The target is a carboxymuconolactone decarboxylase from Bacteroidota.

Target sequence: MKFIKHTTETAPEKSKELLKKVLNKFGFIPNQDKILAISPSIYQAYNQSFDLFLGKSSLGLLEGQIVIMTASYENNSPYCMAVHTWGMEMTKVPKDVIESLRNGNPIADSRLEMLRDFTKKLMMNKGHLDEKILSAFFDTGFTQENVIEIIGGISAKTISNYVNVIAKTEVDEIMEKYKWEK

Starting minibinder sequence: SEENVAEVTIENKKGKTLKFYADAKELLKAVRKAIYNGENSALPEVPTGDRVFVFSLPDDYAILVRDAKERSFFVILDDEEMRDFLEYVESLLS

None of these binders has been made or tested, and all structures and binding effects are computed predictions.

## Mutant 1: position 72

With histidine in place of the binder's Ser72, predicted binding comes out weaker than for the starting design. Serine hydrogen-bonds to the backbone of target Gly27 and rests against Phe28. Histidine keeps only the Phe28 contact, and the salt bridge from binder Lys16 to target Glu173 also disappears. The ring is probably too bulky to take over the small hydroxyl's job. The starting design remains the current lead.

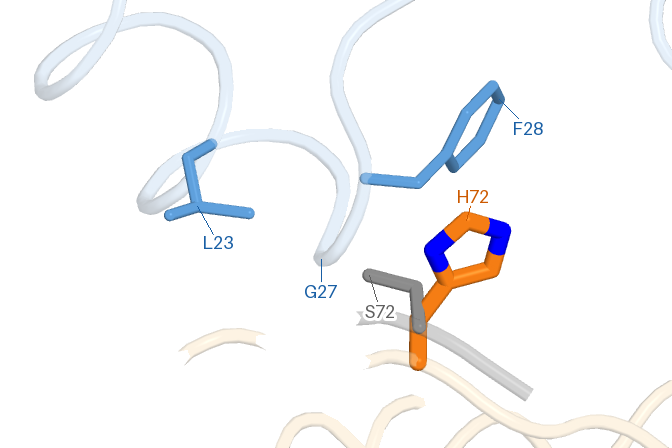
Histidine in place of Ser72 near target Leu23, Gly27 and Phe28, with the old side chain gray, the new one orange and the target's residues blue. In every panel, a dashed line is a polar contact in that particular model; the description keeps to bonds found in a majority of the models.

## Mutant 2: positions 52 and 76

Proline in place of Val52 and serine in place of Ile76, when put into the current lead, leave modelled binding about where it was. Neither strand position holds a steady contact with the target before or after, which may explain the indifference. Binder Phe55 gains a contact with target Ile174, but the changes are not kept.

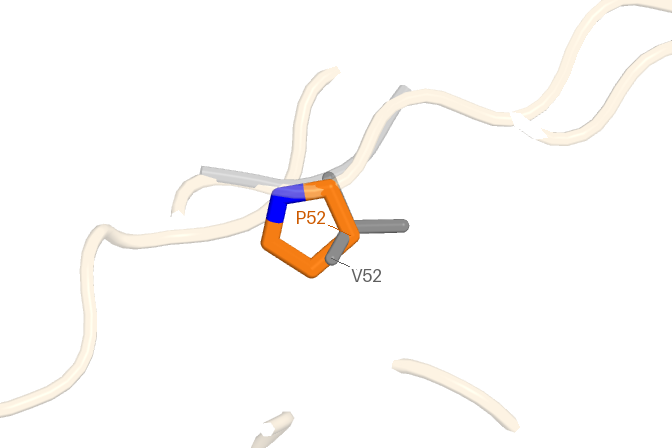
Proline in place of Val52, with no target residue near enough to draw.

## Mutant 3: position 53

The predicted outcome of glutamine in place of Phe53 is a large loss of binding. The phenylalanine extends from the binder's third strand to lie against target Phe26 and Gly27, and with glutamine the complex cannot be modelled reliably. Glycine leaves the backbone exposed for a flat ring to cover, and a flexible, polar amide is probably a poor substitute. Phe53 stays.

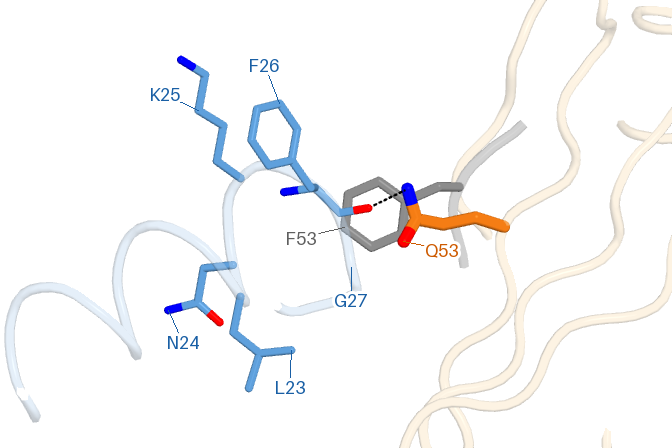
Glutamine in place of Phe53, beside target residues Leu23 through Gly27.

## Mutant 4: position 55

Tyrosine in place of Phe55 appears beneficial to predicted binding. Phenylalanine, also on the third strand, leans on target Met90, whereas tyrosine hydrogen-bonds to the backbone of target Phe26. The added hydroxyl is the likely source of the gain, since it supplies a polar anchor without giving up the ring. This mutant becomes the current lead.

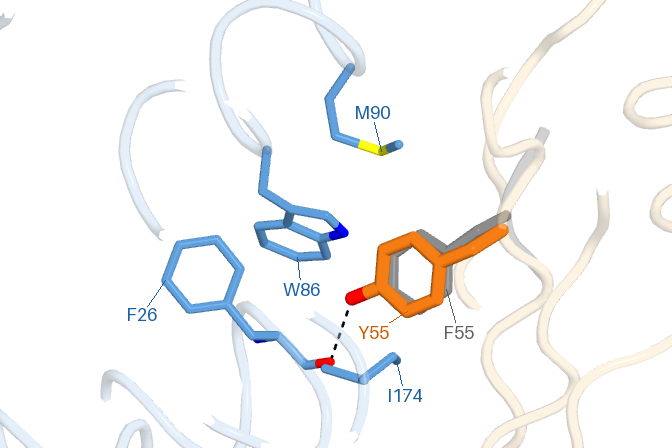
Tyrosine in place of Phe55, among target Phe26, Trp86, Met90 and Ile174.

## Mutant 5: positions 10, 72 and 74

With leucine in place of Ile10, tyrosine in place of Ser72 and tryptophan in place of Phe74, computed binding comes out far weaker than for the current lead. Ile10 has no lasting target contact, but on the fifth strand Ser72 bonds to target Gly27 and Phe74 covers target Glu173 and Ile174. The mutant yields no dependable arrangement on the target. Two enlarged neighbors may crowd the interface, though no single change can be blamed. All three are dropped.

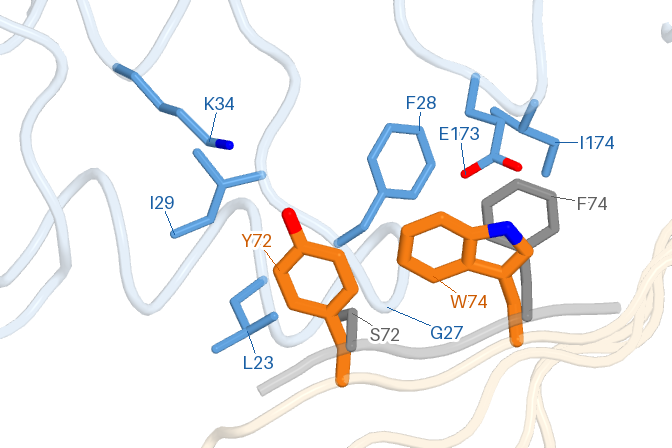
Tyrosine in place of Ser72 and tryptophan in place of Phe74, with target residues including Gly27, Phe28, Glu173 and Ile174.

## Mutant 6: positions 40, 57 and 70

Aspartate in place of Asn40, threonine in place of Leu57 and isoleucine in place of Glu70 together shift predicted binding favorably. Position 40 only grazes target Met90 either way. In the loop after the third strand, Thr57 meets target Glu89 as well as the Met90 that leucine touched. Ile70 loses glutamate's hydrogen bond to target Thr8 but stays against Leu23, a natural partner for a hydrocarbon side chain.

The loop's charges also find new partners. Binder Asp59 moves from target Lys177 to Lys95, coming close to the similarly charged Glu89, while binder Asp60 takes over Lys177. The additional salt bridge may help, but the credit cannot be divided. All three changes enter the current lead.

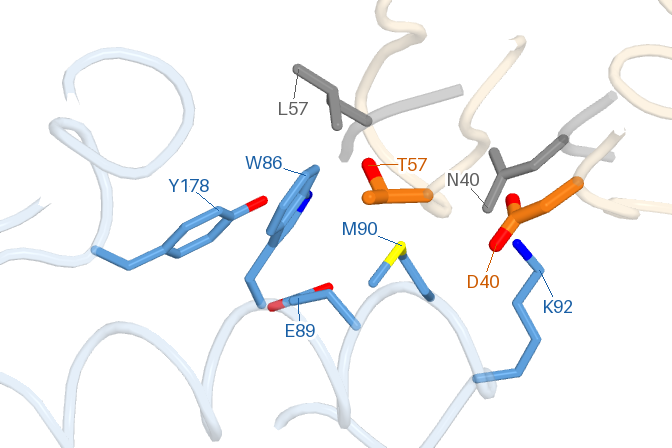
Threonine in place of Leu57 and aspartate in place of Asn40, with target Trp86, Glu89, Met90, Lys92 and Tyr178.

## Mutant 7: positions 55 and 74

For phenylalanine in place of Tyr55 with methionine in place of Phe74, the modelled outcome is a large loss of binding. In the current lead, Tyr55 bonds to the target's Phe26 backbone and lies against Trp86 and Met90. Phenylalanine cannot form that bond and touches Phe26 and Ile174 instead. Met74 keeps its predecessor's partners, target Glu173 and Ile174. Binder Arg51 also loses its bond to the target's Asn24 backbone, and binder Thr57 leaves Met90. Given mutant 4, the missing hydroxyl probably contributes. The pair is discarded.

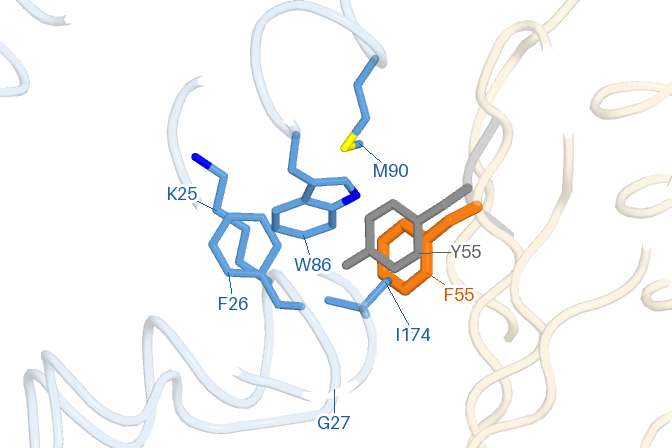
Phenylalanine in place of Tyr55, with target residues including Phe26, Trp86, Met90 and Ile174.

## Mutant 8: positions 53 and 72

Tyrosine in place of Phe53 with aspartate in place of Ser72 appears highly detrimental to computed binding. Tyr53 keeps the ring's contacts with target Asn24, Phe26 and Gly27 and adds a bond to the Asn24 backbone. Asp72, however, has no steady target contact, so the serine's bond to Gly27 is gone. Binder Arg66 and Asp67 pick up contacts around Asn24 and Gly27, while Thr57 and Ile70 part from target Met90 and Leu23, respectively. The new hydrogen bonds evidently do not compensate, perhaps because a carboxylate cannot donate a bond as serine can. Neither change is kept.

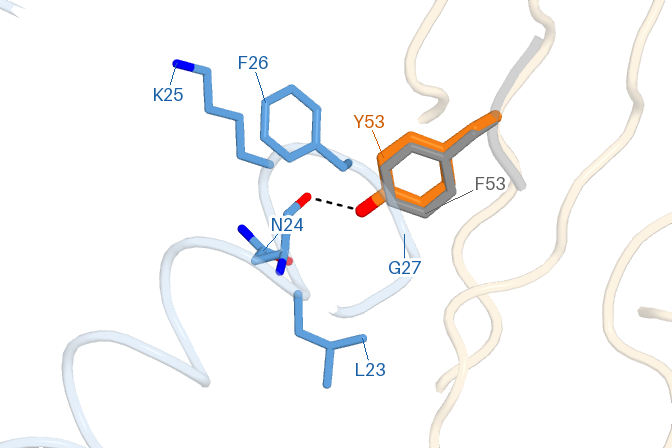
Tyrosine in place of Phe53, beside target residues Leu23 through Gly27.

## Mutant 9: positions 51, 53 and 55

With proline in place of Arg51, methionine in place of Phe53 and isoleucine in place of Tyr55, predicted binding comes out far weaker than for the current lead. No trustworthy complex emerges. The changes remove both of the third strand's target-facing rings and the side chains that bond to the backbone at target Asn24 and Phe26, so several causes are plausible. The current lead stands.

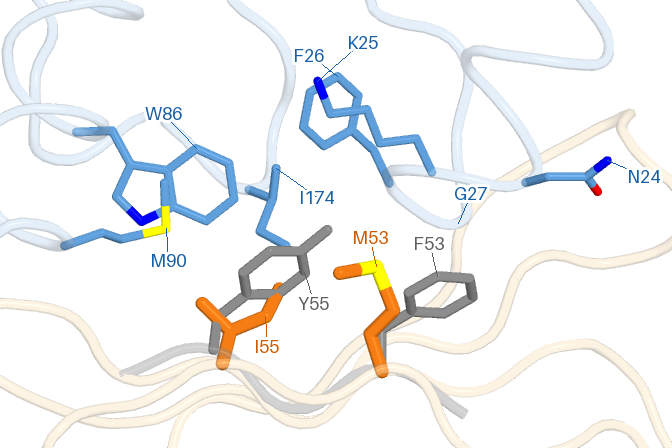
Isoleucine in place of Tyr55 and methionine in place of Phe53, laid onto the earlier design's pose near target Asn24, Phe26, Gly27, Trp86 and Met90.

## Mutant 10: position 56

Alanine in place of Ser56 leaves expected binding essentially unchanged. At the end of the third strand, serine only brushes target Met90 and Lys92, and alanine only Met90. The hydroxyl seems to contribute little in this design. Ser56 is retained.

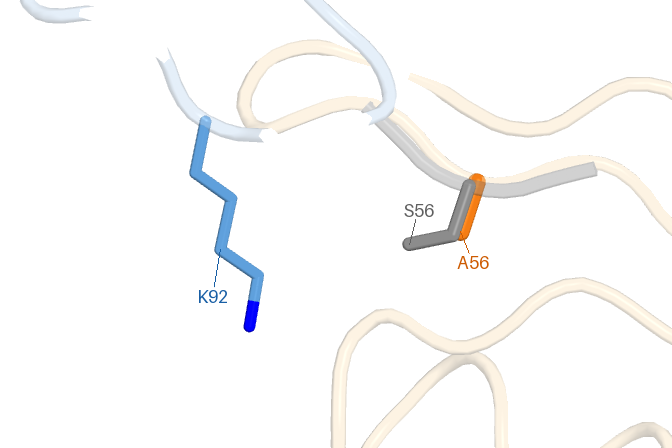
Alanine in place of Ser56, near target Lys92.

## Mutant 11: positions 53, 59 and 64

The predicted result of tyrosine in place of Phe53, glutamate in place of Asp59 and serine in place of Leu64 is a large loss of binding. The mutant's placement is too uncertain to read contacts from. Leu64, on the fourth strand, normally covers target Gly27 and Phe28, and a small polar serine could leave that patch bare. Altering the ring over target Phe26 or lengthening the acid that pairs with target Lys95 may also matter. None of the changes is carried forward.

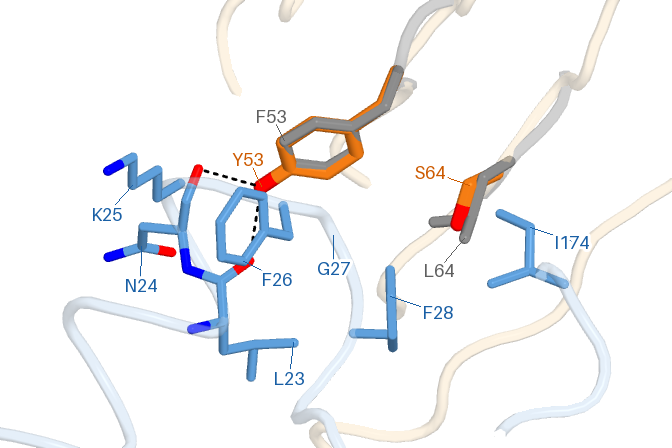
Tyrosine in place of Phe53 and serine in place of Leu64, with target residues Leu23 through Phe28 and Ile174.

## Mutant 12: positions 57 and 74

Aspartate in place of Thr57 with tyrosine in place of Phe74 appears strongly detrimental to modelled binding. Asp57 abandons target Glu89 and Met90 for a hydrogen bond to Trp86 and a salt bridge with Lys177. Binder Asp59 moves away from target Glu89 but loses its bridge to Lys95. Tyr74 keeps the old contacts and adds a bond to target Glu173. The contacts alone do not explain so large a drop, although burying polar groups costs them their bonds to water. Both changes are dropped.

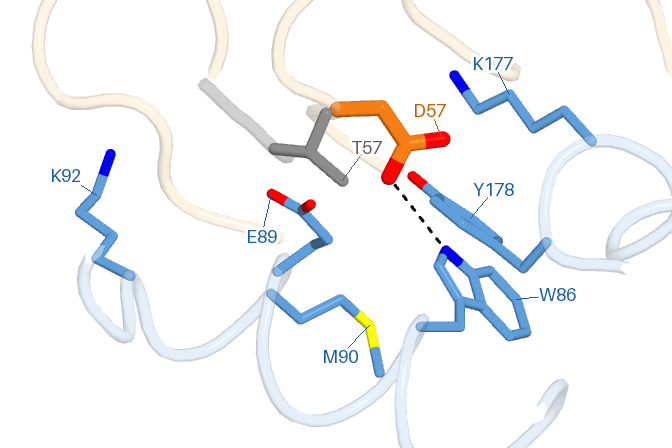
Aspartate in place of Thr57, with target residues including Trp86, Glu89, Met90 and Lys177.

## Mutant 13: position 51

With glutamate in place of Arg51, computed binding comes out far weaker than for the current lead. Arginine donates a hydrogen bond to the backbone of target Asn24, and the mutant has no convincing bound arrangement. A backbone carbonyl needs a donor, so a negatively charged acceptor is probably mismatched here. Arg51 stays.

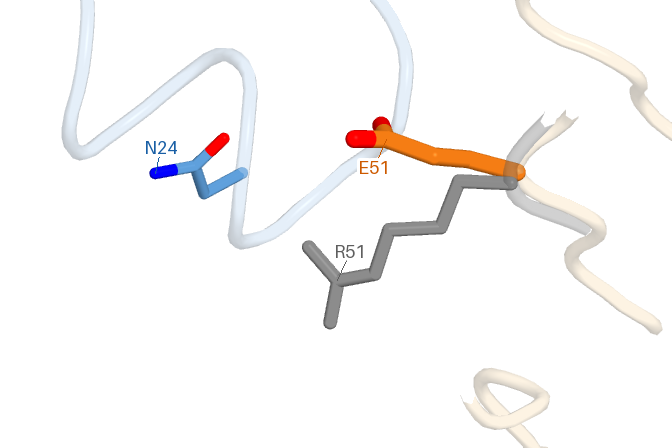
Glutamate in place of Arg51, near target Asn24.

## Mutant 14: positions 51 and 55

Lysine in place of Arg51 and tryptophan in place of Tyr55 shift predicted binding unfavorably. Lys51 still bonds to target Asn24, though no longer to its backbone. Trp55 lies against target Phe26, Trp86 and Met90 but lacks tyrosine's hydrogen bond, and binder Arg66 gains a contact with target Gly27. Keeping the charge and an aromatic ring seems insufficient when both backbone bonds are lost. The pair is not adopted.

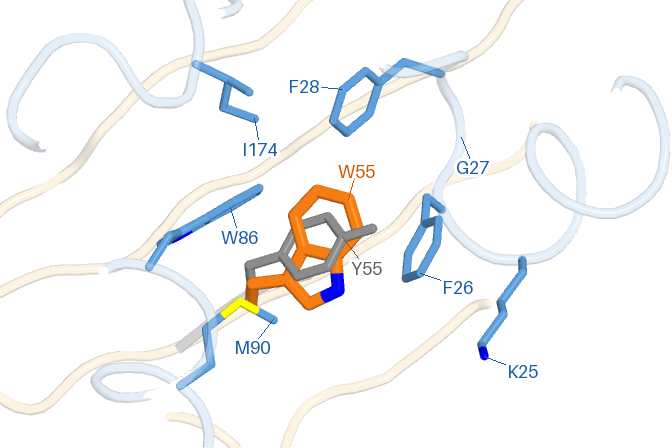
Tryptophan in place of Tyr55, with target residues including Phe26, Trp86, Met90 and Ile174.

## Mutant 15: position 55

The computed outcome of glutamine in place of Tyr55 is a large loss of binding, and the binder can no longer be placed with any certainty. Glutamine can form hydrogen bonds, but it is shorter and has no ring to set against target Trp86 and Met90. Tyrosine probably succeeds by filling this hydrophobic space while holding its hydroxyl at the target's Phe26 backbone. It remains in the current lead.

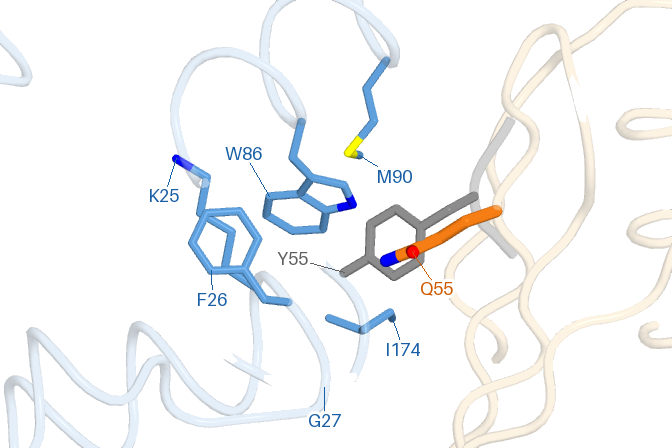
Glutamine in place of Tyr55, with target residues including Phe26, Trp86 and Met90.

## Mutant 16: position 74

Methionine in place of Phe74, this time alone, appears detrimental to predicted binding. Both side chains contact target Glu173 and Ile174. Elsewhere, binder Tyr55 gains target Ile174 and binder Thr57 loses Met90. The contacts offer no clear cause, though a flexible chain may fit less snugly. The drop is smaller than in mutant 7, suggesting that both changes hurt there. Phe74 stays.

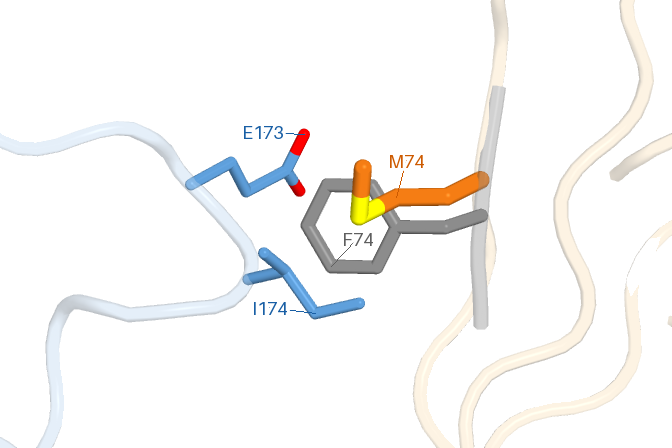
Methionine in place of Phe74, against target Glu173 and Ile174.

## Mutant 17: positions 40 and 58

With asparagine in place of Asp40 and leucine in place of Pro58, modelled binding comes out stronger than for the current lead. Position 40, back to its starting residue, still only skims target Met90. Leu58 keeps proline's contacts with target Glu89 and Lys92, reaches Lys95, and bonds to Glu89 through its own backbone. Binder Ser56 and Thr57 now hydrogen-bond to Lys92, although Thr57 leaves Met90.

Unlike proline, leucine has a backbone NH to donate and lets the loop adjust. That is a plausible explanation, but neither change is tried alone. This mutant becomes the current lead.

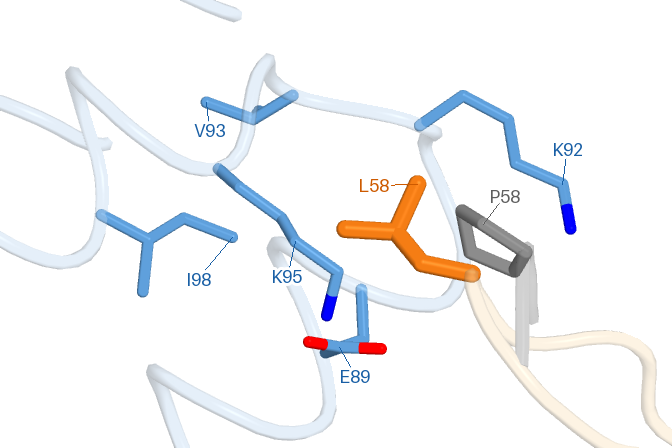
Leucine in place of Pro58, with target Glu89, Lys92, Val93, Lys95 and Ile98.

## Mutant 18: positions 70 and 74

Leucine in place of Ile70 and isoleucine in place of Phe74 leave predicted binding about where it was. Position 70 still meets target Leu23, and position 74 still meets Glu173 and Ile174. Binder Tyr55 gains target Ile174, while binder Phe53 loses Asn24. Position 74 therefore seems not to require a ring, at least alongside Leu70, and branched isoleucine may sit more firmly than methionine. The changes are not kept.

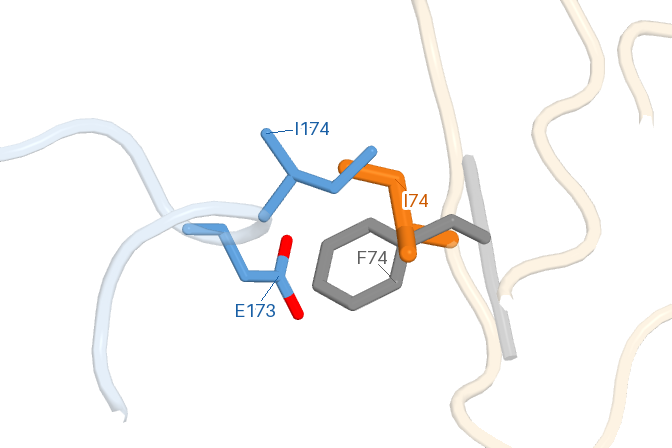
Isoleucine in place of Phe74, against target Glu173 and Ile174.

## What this target wants from a binder

The best design overall is mutant 17, which carries Tyr55, Thr57, Leu58 and Ile70. Its modelled interface is confident, and it is predicted to bind far better than the starting design.

Final sequence: SEENVAEVTIENKKGKTLKFYADAKELLKAVRKAIYNGENSALPEVPTGDRVFVYSTLDDYAILVRDAKIRSFFVILDDEEMRDFLEYVESLLS

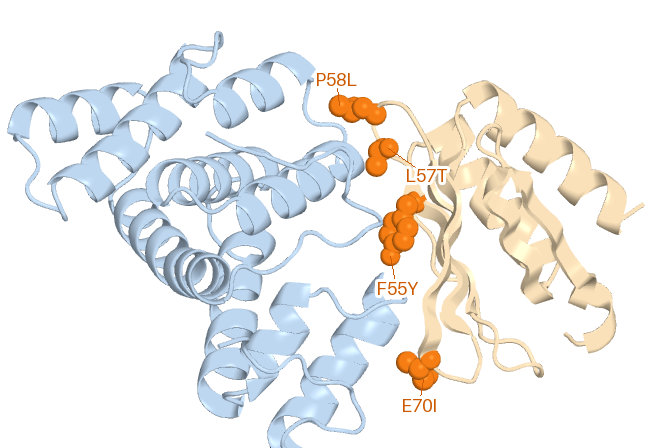
The whole final complex, with the target pale blue, the binder pale orange and the side chains that differ from the start as orange spheres.

The predictions favor a binder that grips the target's backbone from Asn24 to Gly27. Binder Arg51, Tyr55 and Ser72 supply the hydrogen bonds, while Phe53 and Leu64 cover target Phe26, Gly27 and Phe28. At position 55, tyrosine outdoes the alternatives tried, apparently by combining its bond with a ring against target Trp86 and Met90.

On the flanks, the models favor an aliphatic residue at binder position 70 against target Leu23, and phenylalanine or possibly isoleucine at 74 against Glu173 and Ile174. In the binder's loop, they favor Thr57 and Leu58, with backbone free to bond to target Lys92 and Glu89. Salt bridges from binder Asp59, Asp60 and Lys16 to target Lys95, Lys177 and Glu173 complete the interface.

The predictions disfavor an acid at binder position 51, glutamine at 53 or 55, histidine at 72 and methionine at 74. Other bulky or charged residues at 72, serine at 64 and aspartate at 57 are suspect, though tried only in combination. Extra hydrogen bonds are no guarantee of better predicted binding when they come with the loss of existing contacts.